# Nanobody variants against a protostome glutathione transferase

The target is a glutathione transferase from Protostomia.

Target sequence: MEYKFYYFPGRGLGEIARQIFALAGVHYEDIRVTQDKWPEIKPLMPFEQMPVLEVDGQQIPQSLAIARYLARKYGILI

Starting nanobody, numbered sequentially rather than by an antibody scheme: DVQLVESGGGLVQPGGSLRLSCAASESIFSDNNMAWYRQGPGEQRELVAVIISIDEESYADSVKGRFTISRDNAKNMVYLLMSNLRPEDTAVYYCNRLRGGPWGQGTQVTVSS

Folding the sequences together gives this model.
Amino acid sequence: MEYKFYYFPGRGLGEIARQIFALAGVHYEDIRVTQDKWPEIKPLMPFEQMPVLEVDGQQIPQSLAIARYLARKYGILI
Amino acid sequence: DVQLVESGGGLVQPGGSLRLSCAASESIFSDNNMAWYRQGPGEQRELVAVIISIDEESYADSVKGRFTISRDNAKNMVYLLMSNLRPEDTAVYYCNRLRGGPWGQGTQVTVSS
């Protein structure tokens, strides 16, 4: 699995996914999108929102769906 | 290439319901996140709903609680159940993979009092 996780540098809605990756010991690319780069990235994101998880090139939008996907895959209660 | 055919649109009064269907020419749903988009008059195409390979669903804020995306992999079908329809939901609706690809003709939904 090749994971790319897109969110802003701060905690917020991205924190649950980052914590699940850490608990599961799974490597991922943590792509922290700064505010000055967000206008360029926004049109590429589903619903024009972050967080987005890319799994082998397939986008999963919205923090709750991402958390449920990862928790289910790695057997973590959330 | 995969061909996608949307159907089930029509004219409906505000508060009404419609179920849209999307037929694929090939089995693509198990390997792809699928989506519904819509394009209103003079507007850009916008993403409305997503269903990922494990059947988790995501929605635009404007349709949450009113629209439900679903799929039937055995039939190569994706559906959009629309309820409590509003004039603002008037658009041509398209299905596709979330990553995009060739577009079908779409199906027109018109919500008018």
């Amino acid at each position: 699995m090749e994971y790319k996780f897109y969110y802003f540098p701060g905690r917020g809605l991205g924190e649950i996914a980052r914590q699940i990756f850490a608990l599961a010991g799974v490597h991922y690319e943590d792509i922290r999108v700064t505010q000055d780069k967000w206008p360029e990235i926004k049109p590429l994101m589903p619903f024009e929102q972050m967080p987005v998880l890319e799994v082998d090139g397939q986008q999963i939008p919205q923090s709750l769906a991402i958390a449920r996907y990862l928790a289910r895959k790695y057997g973590i209660l959330i | 290439d995969v061909q996608l055919v949307e159907s089930g649109g029509g004219l409906v009064q505000p508060g009404g319901s419609l179920r849209l269907s999307c037929a694929a020419s090939e089995s693509i749903f198990s390997d792809n996140n699928m989506a519904w988009y819509r394009q209103g008059p003079g507007e850009q195409r916008e993403l409305v709903a997503v269903i990922i390979s494990i059947d988790e669903e995501s929605y635009a804020d404007s349709v949450k609680g009113r629209f439900t995306i679903s799929r039937d992999n055995a039939k190569n079908m994706v559906y959009l159940l629309m309820s409590n329809l509003r004039p603002e939901d008037t658009a041509v609706y398209y299905c596709n993979r979330l990553r995009g690809g060739p577009w079908g003709q779409g199906t027109q939904v018109t919500v008018s009092s």

All structures and outcomes here are computer predictions, and none has been tested in the laboratory.

## Leu98 to Trp and Arg99 to Tyr

With Leu98 replaced by Trp and Arg99 by Tyr, both in the nanobody's CDR3, the modelled interface deteriorates sharply relative to the parent, the best design so far. In the parent, Leu98 rests against the target's Pro46 and Gln59, while Arg99 only grazes target Gln58. The variant has no reliable placement on the target. Two aromatic rings may be too bulky here, but the effect cannot be assigned to either one. The starting design remains the parent.

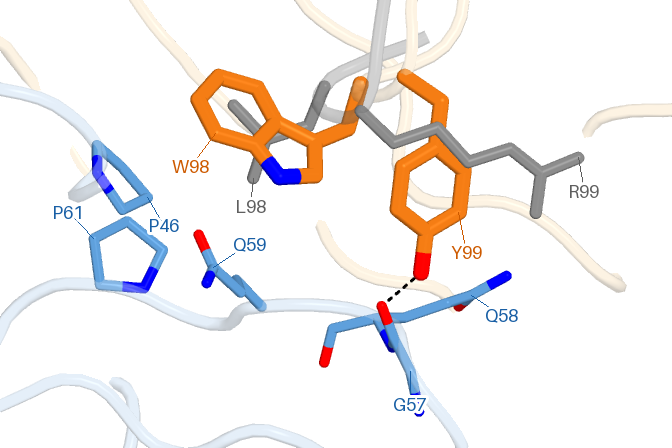
Leu98 to Trp and Arg99 to Tyr near target Pro46, Gln58, Gln59 and Pro61, with old side chains in gray, new ones in orange and target residues in blue. Each close-up shows one of several predicted models, with close polar atoms joined by dashes; a bond that most other predictions lack is treated as absent in the text.

## Asn33 to Tyr

Replacing Asn33 in CDR1 with Tyr makes the modelled interface deteriorate greatly. The short amide of Asn33 forms a hydrogen bond to the backbone of target Gln59, on a strand. With Tyr, the complex cannot be predicted with confidence. The much longer side chain probably cannot make that bond and may hold the loop away from the strand. Asn33 stays.

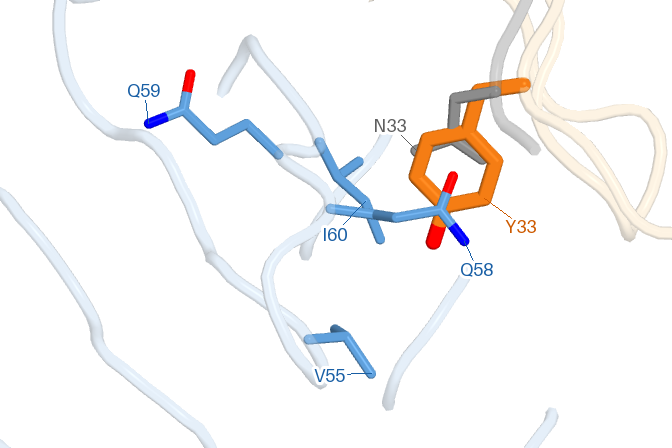
Asn33 to Tyr beside target Val55, Gln58, Gln59 and Ile60.

## Ile54 to Thr

When Ile54 in CDR2 becomes Thr, the modelled interface improves. Ile54 lies against Tyr69 on a target helix, and its backbone forms a hydrogen bond to target Arg72. Thr keeps the Tyr69 contact, although this model lacks both the Arg72 bond and the salt bridge from nanobody Glu56 to target Arg68.

Those losses do not explain a gain. One possibility is that a smaller, partly polar side chain is better suited to lying near a charged arginine. This variant becomes the parent.

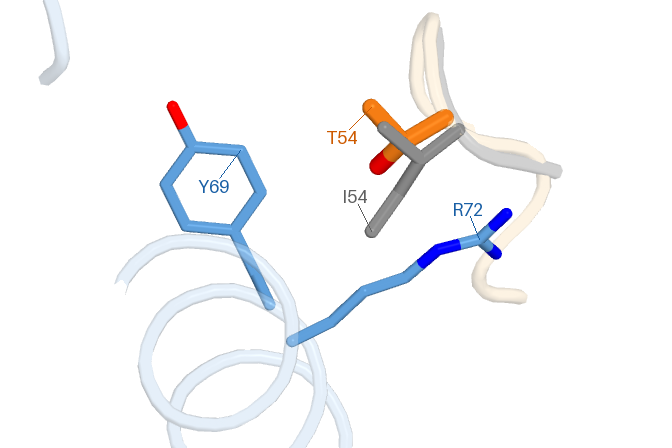
Ile54 to Thr with target Tyr69 and Arg72.

## Ile52 to Tyr

Ile52 to Tyr, also in CDR2, causes the modelled interface to deteriorate severely. Ile52 makes hydrophobic contact with the target's Ile60 and Tyr69, bridging a strand and a helix. The Tyr variant finds no convincing binding position, which suggests that the space between them is too tight for an aromatic ring. The replacement is dropped.

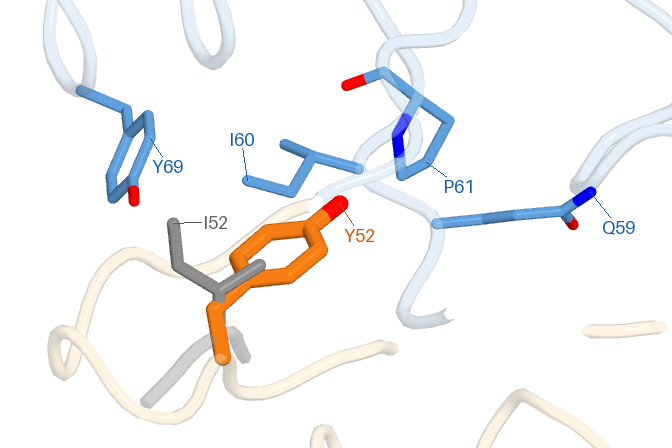
Ile52 to Tyr among target Gln59, Ile60, Pro61 and Tyr69.

## Asp31 to Glu

Changing Asp31 in CDR1 to Glu leaves the modelled interface essentially unchanged. Both residues form a hydrogen bond to target Gln58 through their own backbone. Lengthening the side chain by one carbon preserves its charge and apparently has little bearing on that bond. The parent keeps Asp31.

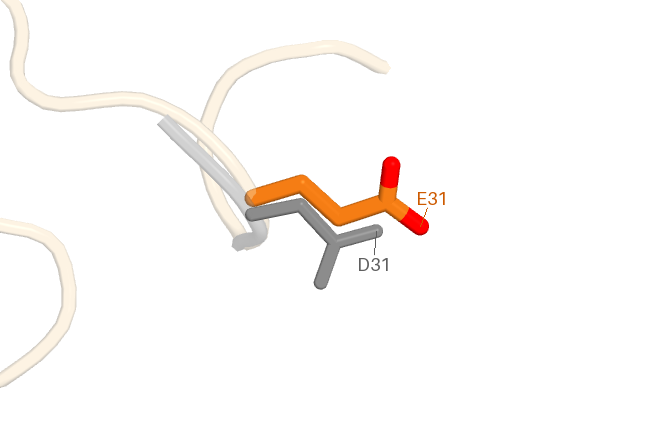
Asp31 to Glu, with no target residue near enough to be drawn.

## Ile52 to Leu

The nanobody's Ile52 is replaced with Leu, and the modelled interface deteriorates markedly. Leu still touches target Ile60 but no longer meets Tyr69. Elsewhere, nanobody Glu56 regains its salt bridge to target Arg68 and nanobody Arg99 settles against target Gln59, yet these do not compensate.

Ile and Leu are the same size, but Ile branches at the beta carbon, next to the backbone, and Leu one carbon further out. Shape therefore seems to matter here beyond hydrophobicity alone. Ile52 is retained.

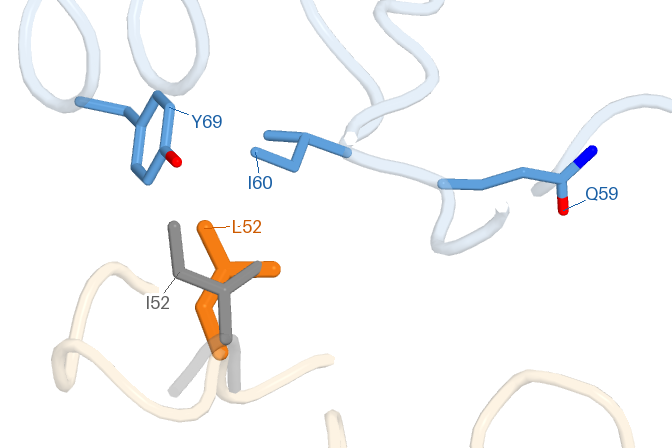
Ile52 to Leu next to target Gln59, Ile60 and Tyr69.

## Asp31 to Tyr

With Tyr in place of the nanobody's Asp31, the modelled interface deteriorates. The backbone hydrogen bond to target Gln58 survives, so the contacts offer no explanation. A large ring with nothing to lie against may simply be a poor choice for this part of CDR1. The variant is set aside.

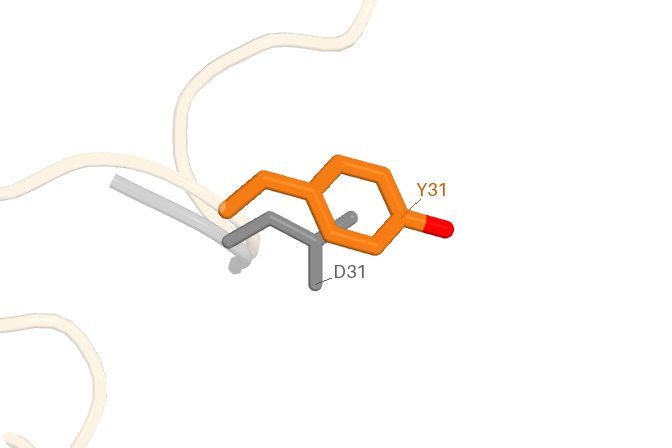
Asp31 to Tyr, where no target residue lies close enough to appear.

## Val50 to Leu

Val50 to Leu in CDR2 makes the modelled interface deteriorate steeply. Val50 nestles against the target's Phe47 and Pro61, whereas Leu touches only Pro61. Two other contacts disappear: the hydrogen bond from nanobody Ser58 to the backbone of target Pro61, and the packing of nanobody Leu98 against target Pro46.

Losses on this scale from one extra carbon suggest a snug site, where a longer side chain shifts the neighbouring residues off the target. Val50 stays.

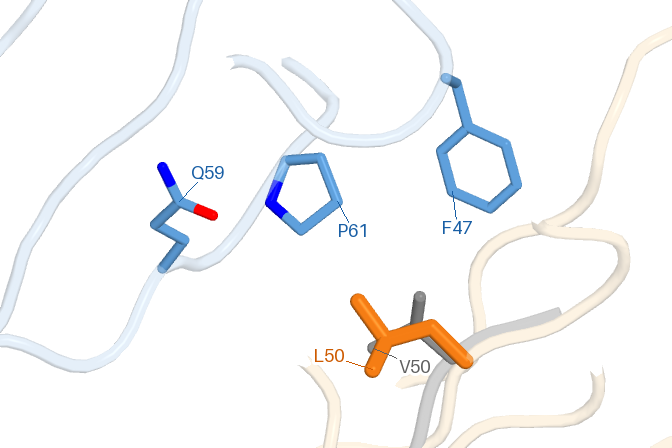
Val50 to Leu with target Phe47, Gln59 and Pro61.

## Ser58 to Ala

Replacing Ser58 in CDR2 with Ala improves the modelled interface. Ser58 lies against the target's Phe47 and Gln62 and donates a hydrogen bond to the backbone of Pro61. Ala keeps both packing contacts but has no hydroxyl for the bond. Nanobody Ile52 also loses touch with target Tyr69.

The hydrogen bond is evidently dispensable. Burying a hydroxyl means stripping water from it, so a plain methyl group may be the better neighbour for the Phe47 ring. Ala58 joins Thr54 in the parent.

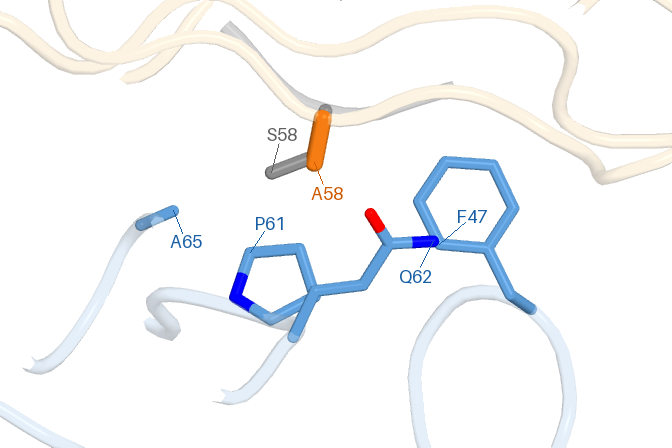
Ser58 to Ala beside target Phe47, Pro61, Gln62 and Ala65.

## Val50 to Glu

When the nanobody's Val50 becomes Glu, the modelled interface deteriorates drastically. Valine's contacts with target Phe47 and Pro61 give way to a complex with no dependable arrangement. Glu is both longer and charged, and these nonpolar rings offer a carboxylate no partner, so size and charge probably both count against it. The parent is unchanged.

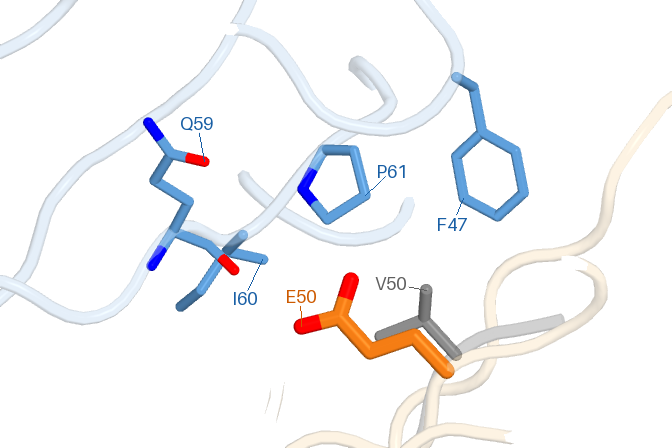
Val50 to Glu near target Phe47, Gln59, Ile60 and Pro61.

## Leu98 to Ile

Leu98 to Ile in CDR3 leads the modelled interface to deteriorate strongly. Ile keeps leucine's contacts with the target's Pro46 and Gln59 and adds one with Pro61. Nanobody Arg99 also gains a salt bridge to target Glu54 and contact with Gln59.

These additions do not account for the result, and they show that more contacts need not mean a better design. Branching next to the backbone might alter how CDR3 sits, but that is conjecture. Leu98 is kept.

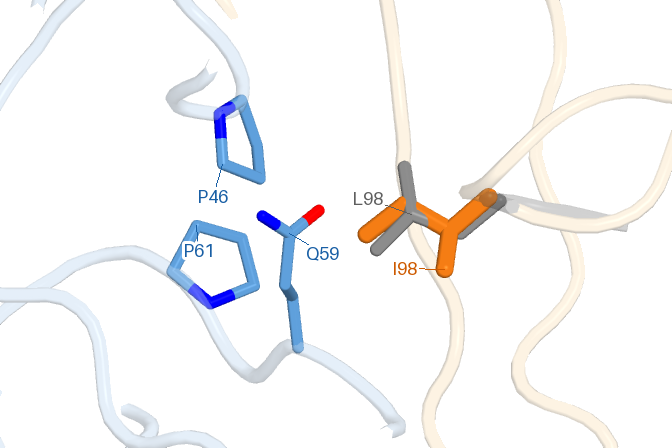
Leu98 to Ile with target Pro46, Gln59 and Pro61.

## Ile52 to Leu in the Ala58 parent

Ile52 to Leu is repeated now that the nanobody carries Ala58, and the modelled interface again deteriorates sharply. This time both Ile and Leu touch only target Ile60. The losses fall nearby, as nanobody Val50 leaves target Pro61 and nanobody Glu56 leaves target Tyr69.

A lost contact between position 52 and Tyr69 therefore cannot be the whole explanation for the earlier result. More likely, the shape of Leu disturbs the seating of CDR2 in both backgrounds. The parent keeps Ile52.

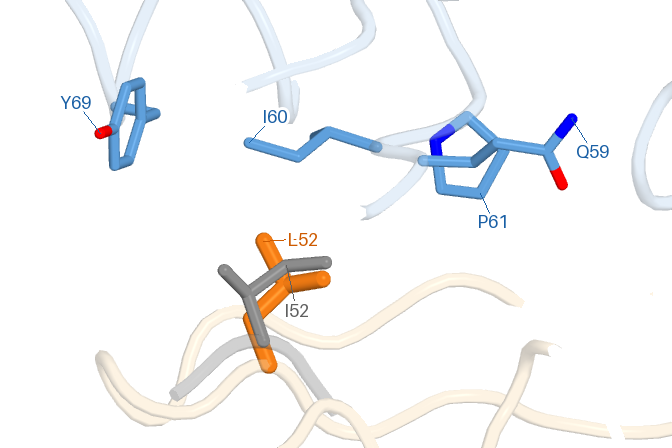
Ile52 to Leu among target Gln59, Ile60, Pro61 and Tyr69.

## Val50 to Tyr

Putting Tyr in place of the nanobody's Val50 makes the modelled interface deteriorate heavily. Where Val fits against target Phe47 and Pro61, Tyr yields no trustworthy model of the complex. Aromatic rings can stack well on Phe and Pro, but only if there is room. Together with Leu and Glu, this result points to a site that excludes side chains larger than Val, which is retained.

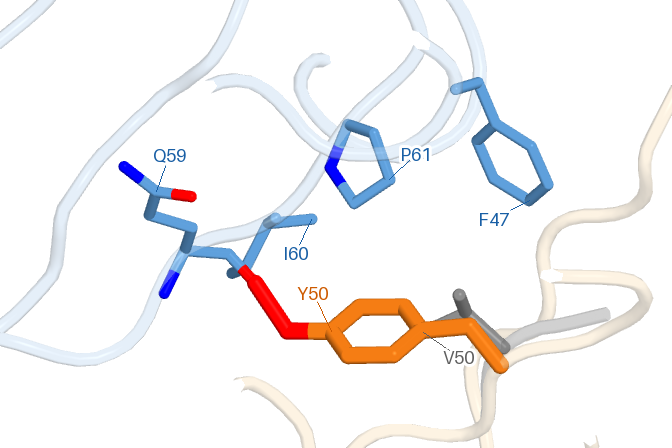
Val50 to Tyr beside target Phe47, Gln59, Ile60 and Pro61.

## Asn33 to Ser and Thr54 to Val

With Asn33 changed to Ser in CDR1 and Thr54 to Val in CDR2, the modelled interface deteriorates greatly. In the current parent, Asn33 bonds to target Gln58 through its backbone and to the backbone of Gln59 through its side chain, while Ser only brushes both. Thr54 touches target Tyr69 and, in this parent, has a backbone hydrogen bond to Arg72. Val keeps only the Tyr69 contact.

Nanobody Asp31 also loses its bond to target Gln58, and nanobody Ala58 leaves target Phe47. New contacts from nanobody Arg99 to target Leu44 and Gln59, including a hydrogen bond to the Leu44 backbone, do not make up for this. Ser may be too short to hold CDR1 on the strand, but the two replacements cannot be separated. Neither is carried forward.

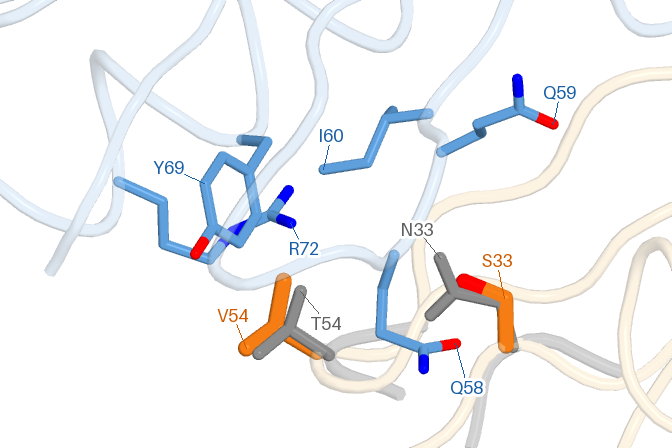
Asn33 to Ser and Thr54 to Val with target Gln58, Gln59, Ile60, Tyr69 and Arg72.

## Thr54 to Ser and Ala58 to Lys

Thr54 to Ser and Ala58 to Lys are combined in CDR2, and the modelled interface deteriorates severely. In the parent, Thr54 meets the target's Tyr69 and Arg72, and Ala58 sits against Phe47 and Gln62. The variant's placement is too uncertain to assign contacts. A long, charged Lys plausibly crowds a site that accommodates Ala and Ser, although losing the methyl group of Thr54 may also contribute. The parent stands.

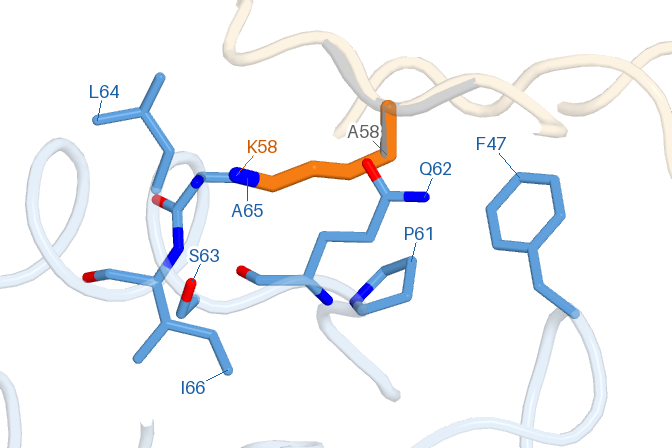
Ala58 to Lys, with the variant overlaid on the parent's pose, near target Phe47, Pro61, Gln62 and Ala65.

## Asp31 to His and Ile52 to Val

When Asp31 in CDR1 becomes His and Ile52 in CDR2 becomes Val, the modelled interface improves. His31 preserves the backbone hydrogen bond to target Gln58, and Val52 preserves the contact with target Ile60.

The contacts at these positions are thus unchanged and do not explain the gain. Val keeps the beta branch of Ile with one carbon fewer, which may ease a tight fit, and His removes a negative charge. Neither is tested alone, so the credit belongs to the pair, and both are carried forward.

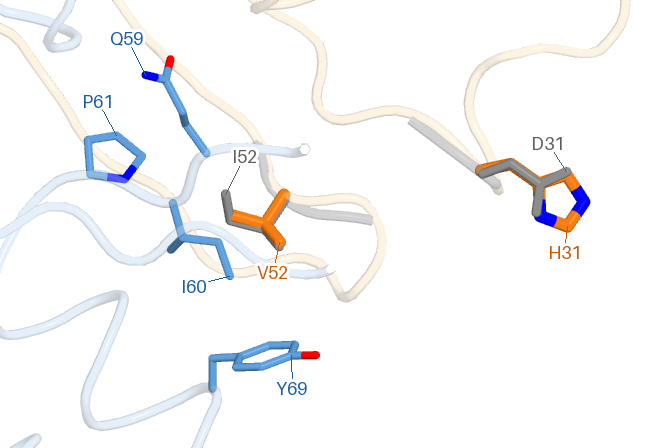
Ile52 to Val and Asp31 to His, shown with target Gln59, Ile60, Pro61 and Tyr69.

## The resulting design

The best design overall carries Asp31 to His, Ile52 to Val, Ile54 to Thr and Ser58 to Ala. Its modelled interface is greatly improved over the starting design's and is predicted with confidence.

Final nanobody sequence: DVQLVESGGGLVQPGGSLRLSCAASESIFSHNNMAWYRQGPGEQRELVAVIVSTDEEAYADSVKGRFTISRDNAKNMVYLLMSNLRPEDTAVYYCNRLRGGPWGQGTQVTVSS

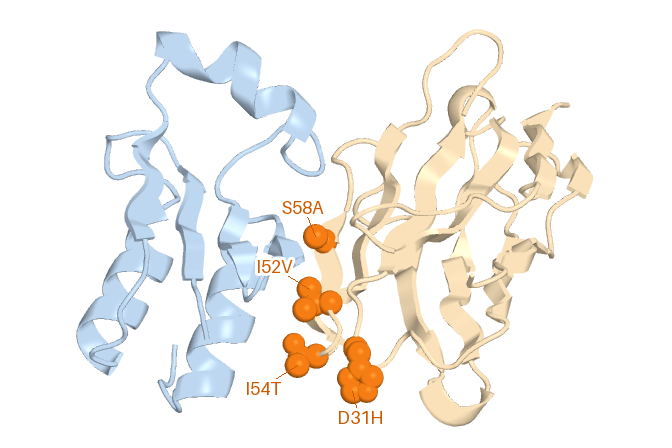
The whole final complex, with the target in pale blue, the nanobody in pale orange and the side chains that differ from the start as orange spheres.

## What the predictions favor

The predictions favor compact, nonpolar side chains against the target's Pro46, Phe47, Ile60 and Pro61. On the nanobody, Val50 fits Phe47 and Pro61, and Ala58 fits Phe47 and Gln62. Position 52 suits a beta-branched residue, Val or Ile, against Ile60. Leu98 covers Pro46 and Gln59. The framework residues Leu47 and Ala60, which are never varied, also lie against Phe47.

Polar contacts surround this patch. Nanobody Asn33 holds the target strand at Gln58 and Gln59, and the backbones of nanobody His31 and Tyr59 bond to target Gln58 and Gln62, respectively. Position 31 accepts Asp, Glu or His but does less well with Tyr. At the target helix, Thr is preferred to Ile at nanobody position 54, where in the final model it touches Tyr69 and forms a hydrogen bond to Arg72. Nanobody Glu56, also unvaried, lies along target Ala65, Arg68 and Tyr69 and forms a salt bridge with Arg72.

The predictions argue against Tyr at nanobody positions 33, 50 and 52, and against added length or charge at 50. Bulky residues at 58, 98 and 99 are suspect too, though they are tested only in pairs. Even conservative replacements, Leu at 50 or 52 and Ile at 98, are strongly disfavored, so this surface appears to reward a close match in shape more than extra bulk or extra contacts.